Side-chain substitutions in an antibody Fv against a Nocardia DUF3263 protein

A phenylalanine at the end of a short helix is the landmark of this site on the DUF3263 domain-containing protein from Nocardia. A leucine and an isoleucine lie just before it, and a glycine-valine-glycine loop follows.

Target sequence: MNYDSSWVRSSMSQLGFLQSARSIDAELGPLIDFAIRWAPFGGADCGDLLISFGVGRRSFVEMVHAGLRPRRTDNQQVRWLKRRLLDALASAWHVDTAASPGSVR

Starting Fv: VH: QVQLVQSGAEVKKPGSSVKVSCKASGYTFSKGVISWVRQAPGQGLEWMGRIGLLISRTNYAQKFQGRVTITADKSTSTAYMELSSLRSEDTAVYYCARNVLLTDHGFALLYWGQGTTVTVSS VL: QSVLTQPPSASGTPGQRVTISCSGSSSNIGAHGANWYQQLPGTAPKLLIYDNNKRPRGVPDRFSGSKSGTSASLAISGLQSEDEADYYCAAYDDSLEVWVFGGGIKLTVL

Predicted structure:
């Protein structure tokens, strides 16, 4: 799976749609936005997460996952987009990172 | 510049609660993280918990889970720490501190309030 | 008990170099390095060193730090009487998702 700038732009557009459909708790939007932007790097470092959100990496991933969980009131398109983003972010944040500024092995 | 100013000293009876304030200035309070650290007389530093201000998320050290509540009021740029069911062992200086991302991804408690002495005695 | 282990005290004479140690684990110092705080009597802690060996603005270069595996060291060269203080190592712990401190070390300048 390739998390390049094209993937980021597409995923940000999908998040925008989910937000305009009011399908995501407003307070969790910034976390999902951040998760998408850091997906090309295999996720953000602990310091960035702590300073931005006051949480560790494990807790951050859990919050993003909870924010993309389908609601009973979601239509099929919303459910599909949430699942697509959830699977992609889970993969990006759990795999070994490519060499980049801020990647740590 | 960046300043954290805490409320004044308090004397409390066992079983009561205390709420300490920490007013921030010189930076954008609505984002970032405030931690609370205490120090009993003659003892070391003890991290109590934090609040992330962007999403109002708290995290507490296990020792204080259930007794500590950390909150914030973005309109007054003020964080609060409330400790309940006070005991004599809670007599300490209570500090607020701002978590900061320093250059090259270093992160630390860089800015500290002056401390608030809380004395618990009967 | 402190999650990070420090000796309780150290001493030196003016002009000497003193080294203060701190022992942690793979989930804290090993993962994120160590920070060091100085606490003068009656004052709030002051950050001396972050990310093992970096100094915030205003901290003299006679304060230096290092990390080896899960352990950290603070060195103070050209020891001065005003360096008499308590020194704490600190680290973020991935497993606990909290800050952890050493028990502190009282440095006496003789």
């Amino acid at each position: 799976m390739n998390y390049d700038s094209s993937w980021v732009r597409s995923s940000m557009s999908q998040l925008g749609f989910l937000q305009s459909a009011r399908s995501i708790d407003a307070e969790l939007g910034p976390l999902i936005d951040f998760a998408i932007r850091w997906a090309p790097f295999g996720g953000a470092d602990c310091g960035d997460l702590l300073i931005s959100f006051g949480v560790g990496r494990r807790s951050f991933v859990e919050m993003v996952h909870a924010g993309l969980r389908p609601r009973r009131t979601d239509n099929q398109q919303v459910r599909w987009l949430k699942r697509r983003l959830l699977d992609a972010l889970a993969s990006a944040w759990h795999v070994d990172t490519a060499a980049s500024p801020g990647s740590v092995r | 510049q960046v300043q954290l100013v805490q409320s004044g000293a308090e004397v409390k009876k066992p079983g009561s609660s205390v709420k300490v304030s920490c007013k921030a200035s010189g930076y954008t309070f609505s984002k970032g993280v405030i931690s609370w650290v205490r120090q009993a007389p003659g003892q070391g530093l003890e991290w109590m918990g934090r609040i992330g201000l962007l999403i109002s998320r708290t995290n507490y050290a296990q020792k204080f889970q259930g007794r500590v509540t950390i909150t914030a009021d973005k309109s007054t740029s003020t964080a609060y720490m409330e400790l309940s069911s006070l005991r004599s062992e809670d007599t300490a200086v209570y500090y607020c501190a701002r978590n900061v991302l320093l250059t090259d991804h270093g992160f630390a408690l860089l800015y500290w309030g002056q401390g608030t002495t809380v004395t618990v005695s009967s | 008990q402190s999650v990070l282990t420090q000796p309780p005290s150290a001493s030196g004479t003016p002009g000497q170099r003193v080294t203060i140690s701190c022992s942690g684990s793979s989930s804290n110092i090993g993962a994120h390095g160590a920070n060091w705080y100085q606490q003068l009597p009656g004052t709030a802690p002051k950050l001396l060193i972050y990310d093992n060996n970096k100094r915030p603005r205003g901290v003299p270069d006679r304060f230096s730090g290092s990390k080896s595996g899960t352990s950290a060291s603070l060195a103070i060269s050209g020891l001065q009487s005003e360096d008499e203080a308590d020194y704490y190592c600190a680290a973020y712990d991935d497993s606990l998702e909290v800050w952890v401190f050493g028990g502190g070390i009282k440095l006496t300048v003789l």

Every structure and binding outcome here is a computational estimate, and none has been measured. Numbering is sequential along each chain, and residues not marked heavy or light belong to the target.

At the start, CDR-H2 covers Phe53, CDR-H1 and CDR-H3 meet Ile51, and CDR-H3 and CDR-L3 converge on Leu50. The light chain also reaches Cys46, Arg58 and Ser59. Each step is made on the template, the best design so far.

1. We change light tyrosine 92 to methionine in CDR-L3, where the ring rests against Cys46 and Leu50. Predicted binding is greatly weakened, and the template stands. The variant cannot be placed on the target with confidence, so we can only suppose that a flexible chain is a poor substitute for a flat ring here.

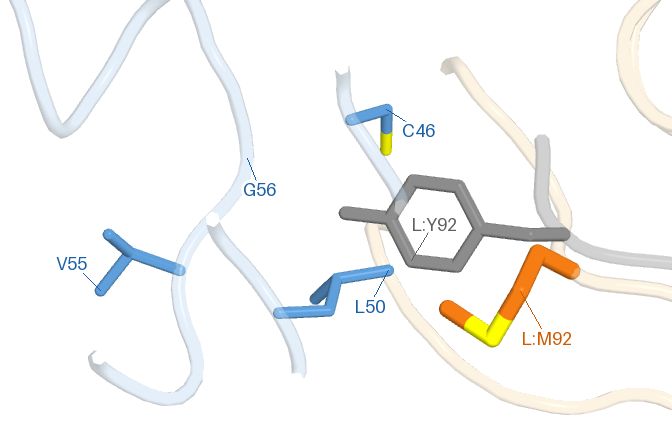
Light tyrosine 92 (gray) to methionine (orange), with target Cys46, Leu50, Val55 and Gly56 in blue. The close-ups each come from a single predicted structure, whose polar contacts are dashed; the text counts only contacts that most of the models share.

2. This step combines heavy valine 33 to phenylalanine, heavy arginine 50 to glutamine and heavy asparagine 99 to leucine, one in each heavy CDR. The valine contacts Ile51, the arginine lies along Leu50 and hydrogen-bonds to the Gly54 backbone, and the asparagine grazes Leu50 and Ile51. Judged against the template, the set confers no clear change in predicted binding and is dropped. Heavy Phe33 meets Leu50 and Gly54, heavy Gln50 keeps the hydrogen bond, and heavy Leu99 engages Leu50 and Ile51. Light Trp99 loses Leu50, however, so gains and losses may cancel.

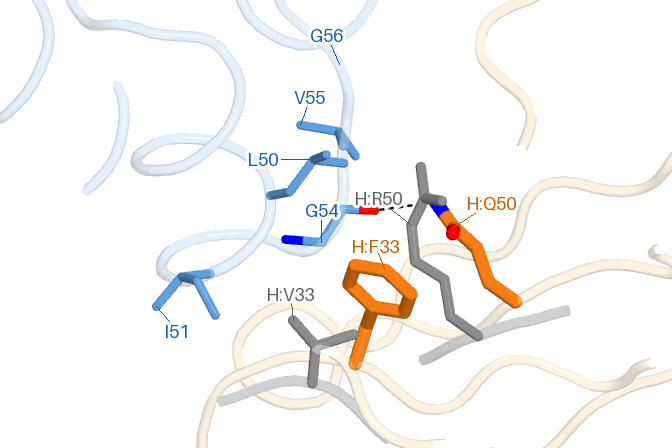
Heavy arginine 50 to glutamine and heavy valine 33 to phenylalanine, near Leu50, Ile51 and Gly54.

3. Next is light tyrosine 92 to tryptophan, again replacing the ring beside Cys46 and Leu50. We'd expect stronger binding than the template's, and this variant takes its place. The indole keeps Leu50 but gives up Cys46. A broader aromatic face probably covers the leucine better, which would also fit the methionine result.

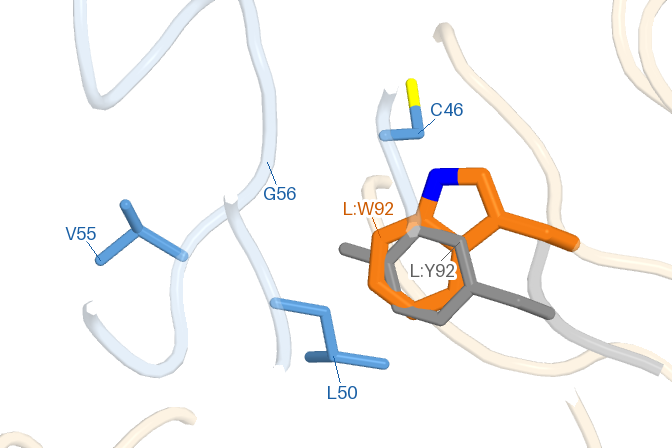
Light tyrosine 92 to tryptophan, beside Cys46 and Leu50.

4. In CDR-H2 we change heavy arginine 57 to asparagine, replacing a long side chain that leans on Met63. What follows is a predicted enhancement of binding, and the substitution is kept. The asparagine retains Met63 and hydrogen-bonds to the Phe53 backbone, while heavy Val33 gains Phe53 and heavy Arg50 leaves Leu50. A short, neutral amide seems well matched to a backbone group in hydrophobic surroundings.

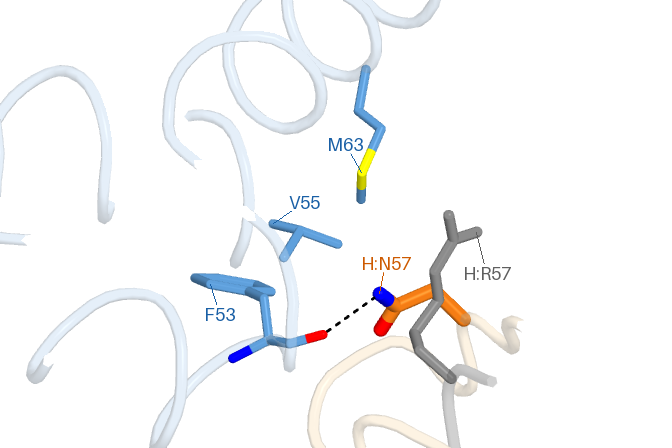
Heavy arginine 57 to asparagine, with Phe53, Val55 and Met63.

5. Heavy glycine 32 to serine, heavy glycine 52 to alanine and heavy asparagine 99 to isoleucine come together. All three original residues only skim the helix between Leu50 and Phe53. The short version: binding is predicted to improve, and all three enter the template. Heavy Ile99 settles against Leu50 and Ile51, heavy Ala52 meets Phe53, and heavy Ser32 stays marginal, while heavy Asn57 loses its hydrogen bond and Met63. Putting a hydrocarbon beside two aliphatic side chains is a plausible source of the gain, but this step cannot apportion credit.

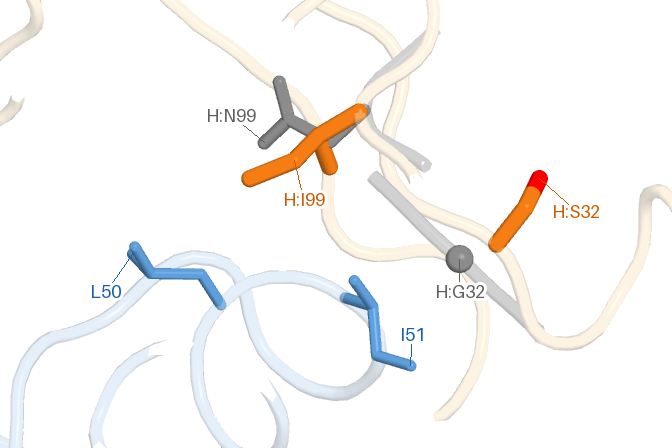
Heavy asparagine 99 to isoleucine and heavy glycine 32 to serine, near Leu50 and Ile51.

6. We change heavy histidine 105 to threonine in CDR-H3, where the imidazole hydrogen-bonds to Asp45. Modelled binding is essentially unchanged, and the histidine stays. Threonine makes no consistent contact with the target, suggesting that the bond is worth little, perhaps because water serves the aspartate equally well.

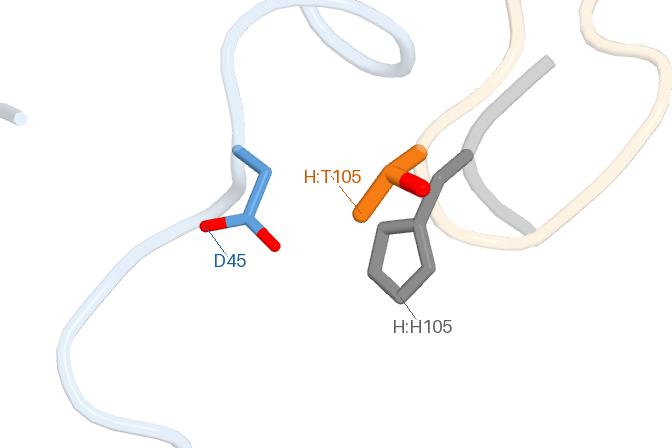
Heavy histidine 105 to threonine, beside Asp45.

7. This step combines heavy leucine 54 to glycine, heavy isoleucine 55 to leucine and heavy valine 100 to leucine. The first two, in CDR-H2, share Pro30 and Phe53, with the isoleucine also reaching Glu27 and Leu31; the CDR-H3 valine only brushes Ile51. Against the template, the set confers sharply diminished predicted binding and is discarded. Heavy Gly54 has no lasting contact, heavy Leu55 keeps only Leu31 and Phe53, and heavy Leu100 remains peripheral. Thinner hydrophobic cover around Pro30 and Phe53 is the likely cost, though no single substitution can be blamed.

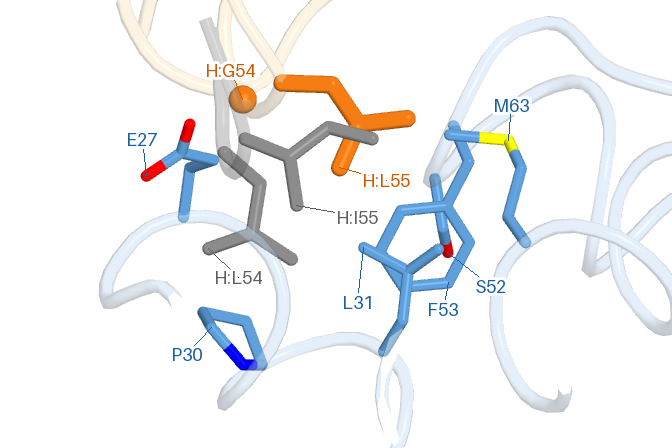
Heavy isoleucine 55 to leucine and heavy leucine 54 to glycine, with Glu27, Pro30, Leu31 and Phe53.

8. Now we try heavy isoleucine 99 to methionine, at the CDR-H3 position facing Leu50 and Ile51. We'd expect binding far weaker than the template's, so isoleucine remains. Methionine reaches the same pair, but heavy Val33 loses Ser52 and Phe53, and heavy Leu101 loses Ile51. The longer chain may be unsettling its neighbours.

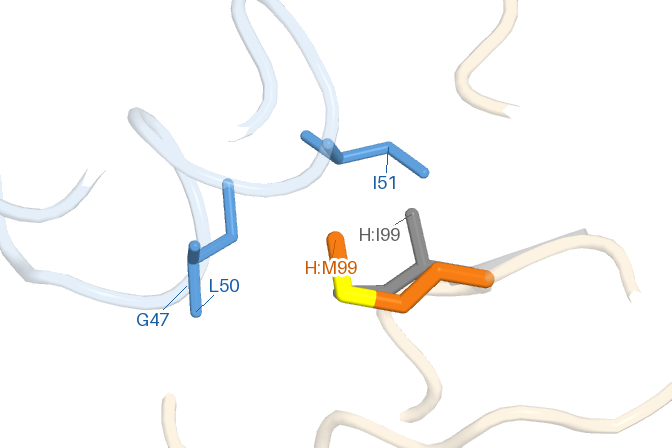
Heavy isoleucine 99 to methionine, with Gly47, Leu50 and Ile51.

9. Changing heavy alanine 52 to glycine removes a CDR-H2 methyl group that touches Phe53. The predicted result is tighter binding, and this becomes the template. Glycine hardly reaches Phe53, but heavy Asn57 regains its backbone hydrogen bond and Met63, and heavy Leu54 trades Pro30 for Ser52. The methyl probably keeps the loop from seating, which suggests that step 5 gains in spite of it.

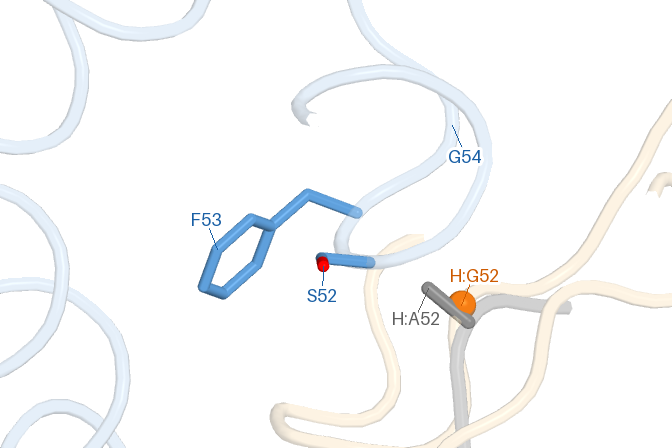
Heavy alanine 52 to glycine, beside Ser52, Phe53 and Gly54.

10. In CDR-H1 we change heavy valine 33 to isoleucine, where the valine sits against Ile51, Phe53 and Gly54. In short, the prediction is worse binding, and valine is retained. Isoleucine has the same partners, while heavy Leu54 shifts from Ser52 to Pro30. The contacts offer no clear explanation, though the space may already be full.

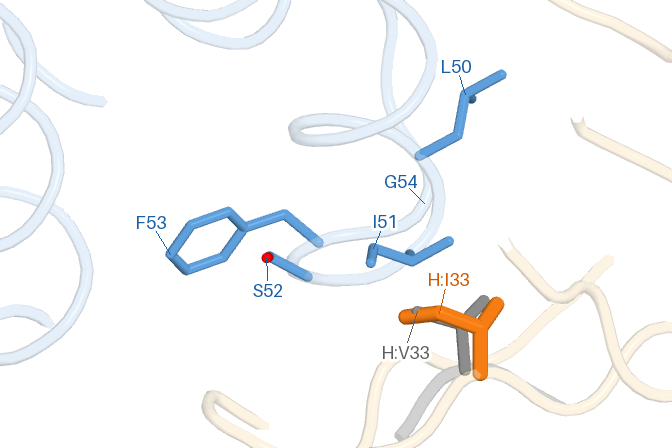
Heavy valine 33 to isoleucine, with Ile51, Phe53 and Gly54.

11. CDR-H2 receives heavy glycine 52 to leucine, heavy leucine 54 to tyrosine and heavy asparagine 57 to aspartate. The glycine grazes Phe53, the leucine covers Ser52 and Phe53, and the asparagine engages the Phe53 backbone and Met63. Computed binding is severely weakened, and the template is unchanged. No reliable arrangement of the complex emerges. Crowding, or a carboxylate unable to donate the amide's hydrogen bond, could contribute, but the effects cannot be separated.

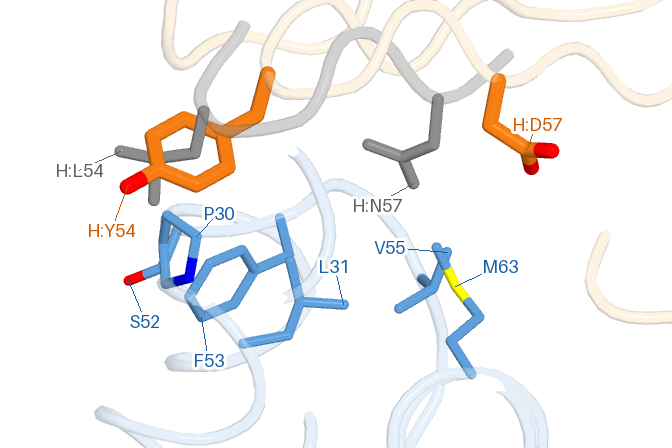
Heavy leucine 54 to tyrosine and heavy asparagine 57 to aspartate, near Ser52, Phe53 and Met63.

12. Next comes heavy leucine 101 to tryptophan in CDR-H3, where the leucine lies over Gly47 and Ile51. Judged against the template, it confers diminished predicted binding and is not kept. Tryptophan preserves both contacts and adds a hydrogen bond to Asp48, and light Glu97 forms a salt bridge with Arg58. These additions do not explain the decline; possibly the bulky ring alters how the Fv sits.

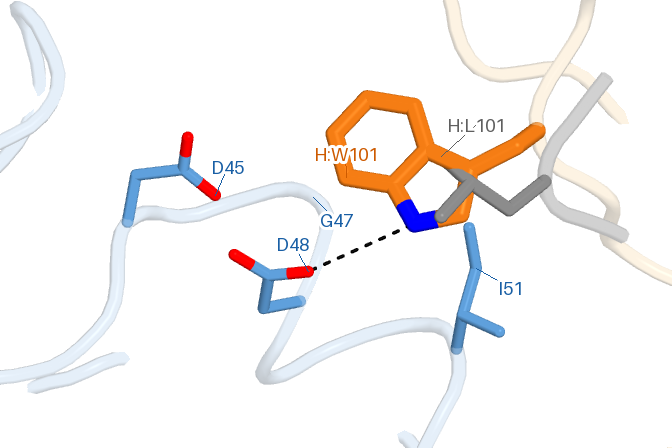
Heavy leucine 101 to tryptophan, with Gly47, Asp48 and Ile51.

13. We change light aspartate 94 to serine, at a CDR-L3 position just within reach of Cys46. We'd expect binding on par with the template's, so aspartate stays. Serine finds no stable partner, consistent with a rim position that contributes little. Heavy Asn57 loses Met63 at no apparent cost.

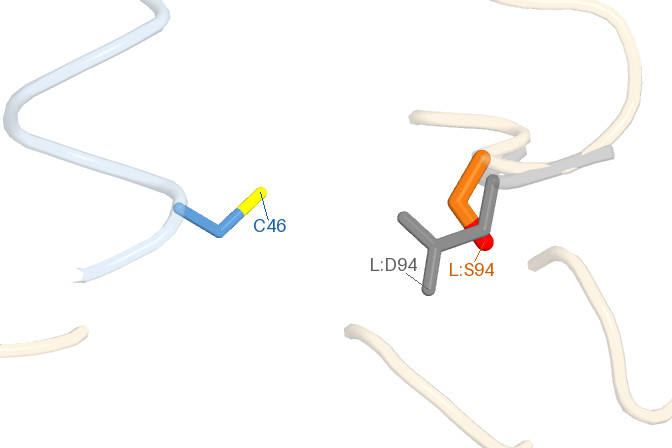
Light aspartate 94 to serine, near Cys46.

14. Heavy isoleucine 99 to leucine moves the branch point of the side chain touching Leu50 and Ile51. What follows is a predicted impairment of binding, and the template holds. Leucine contacts the same pair, while heavy Leu54 exchanges Ser52 for Pro30. Taken with the methionine result, this suggests that isoleucine's beta-branched shape matters beyond its hydrophobicity.

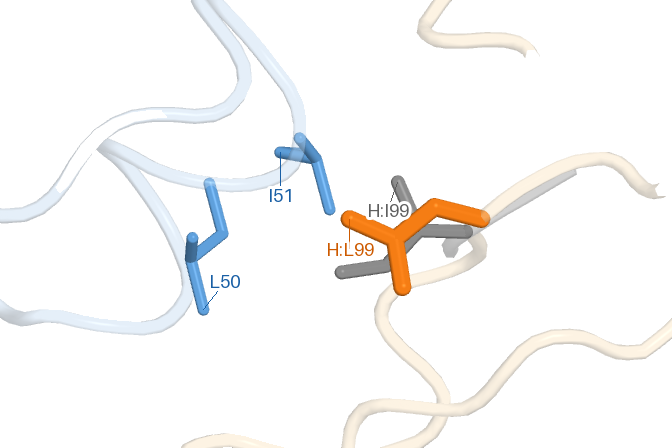
Heavy isoleucine 99 to leucine, beside Leu50 and Ile51.

15. We try heavy asparagine 57 to tyrosine, replacing the amide that bonds to the Phe53 backbone and touches Met63. The short version: weaker binding is expected, and asparagine is retained. The ring lies against Val55 and Met63 without that hydrogen bond, and heavy Val33 loses Ile51. The added hydrophobic surface apparently does not compensate.

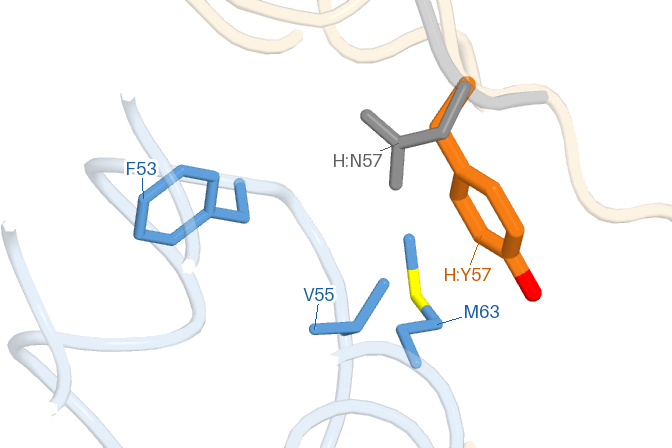
Heavy asparagine 57 to tyrosine, with Phe53, Val55 and Met63.

16. Heavy asparagine 57 to tryptophan replaces the same amide beside Phe53 and Met63. Predicted binding is greatly weakened, leaving the template as it is. The indole reaches Leu28, Leu31 and Met63, but the backbone bond is gone and heavy Leu54 loses Ser52. As with arginine and tyrosine, a large side chain probably prevents the close polar fit that asparagine allows.

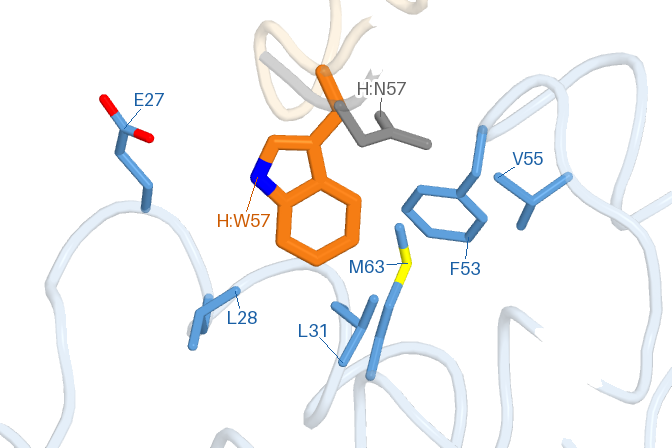
Heavy asparagine 57 to tryptophan, with Leu28, Leu31, Phe53 and Met63.

The highest-ranked variant is the template from step 9, which differs from the start by light Trp92, heavy Ser32, heavy Asn57 and heavy Ile99. It is predicted to bind far better than the starting Fv, and its interface is modelled with confidence.

Final Fv: VH: QVQLVQSGAEVKKPGSSVKVSCKASGYTFSKSVISWVRQAPGQGLEWMGRIGLLISNTNYAQKFQGRVTITADKSTSTAYMELSSLRSEDTAVYYCARIVLLTDHGFALLYWGQGTTVTVSS VL: QSVLTQPPSASGTPGQRVTISCSGSSSNIGAHGANWYQQLPGTAPKLLIYDNNKRPRGVPDRFSGSKSGTSASLAISGLQSEDEADYYCAAWDDSLEVWVFGGGIKLTVL

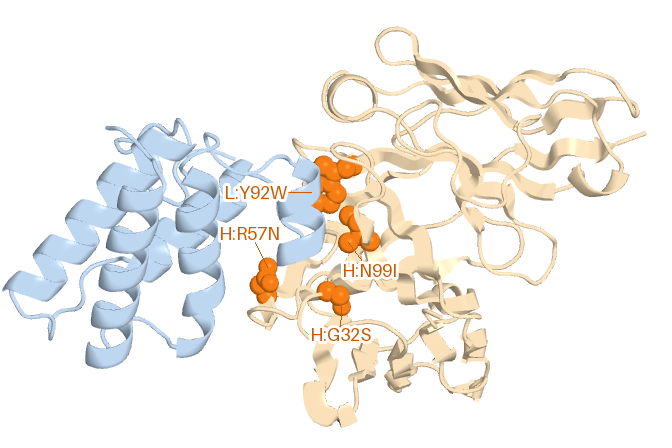
The whole final complex, with the target pale blue, the Fv pale orange and side chains that differ from the start as orange spheres.

The predictions favor closely fitted hydrophobic cover along the helix from Cys46 to Phe53. Around Leu50 and Ile51, that means a broad aromatic at light 92, isoleucine at heavy 99, and modest aliphatics, valine and leucine, at heavy 33 and heavy 101. Around Phe53, they favor glycine at heavy 52, a short amide that reaches the target backbone at heavy 57, and probably the pair of heavy Leu54 and heavy Ile55, which are varied only in combinations. Heavy Arg50, heavy Phe107, light His32 and light Glu97 complete the interface, though their individual contributions are untested. Heavy 105 and light 94 tolerate the small polar replacements tried.

The predictions argue against methionine at light 92 or heavy 99, against stripping hydrophobic cover from CDR-H2, and against extra bulk at heavy positions 33, 52, 57 and 101, even when the larger side chain touches more of the target.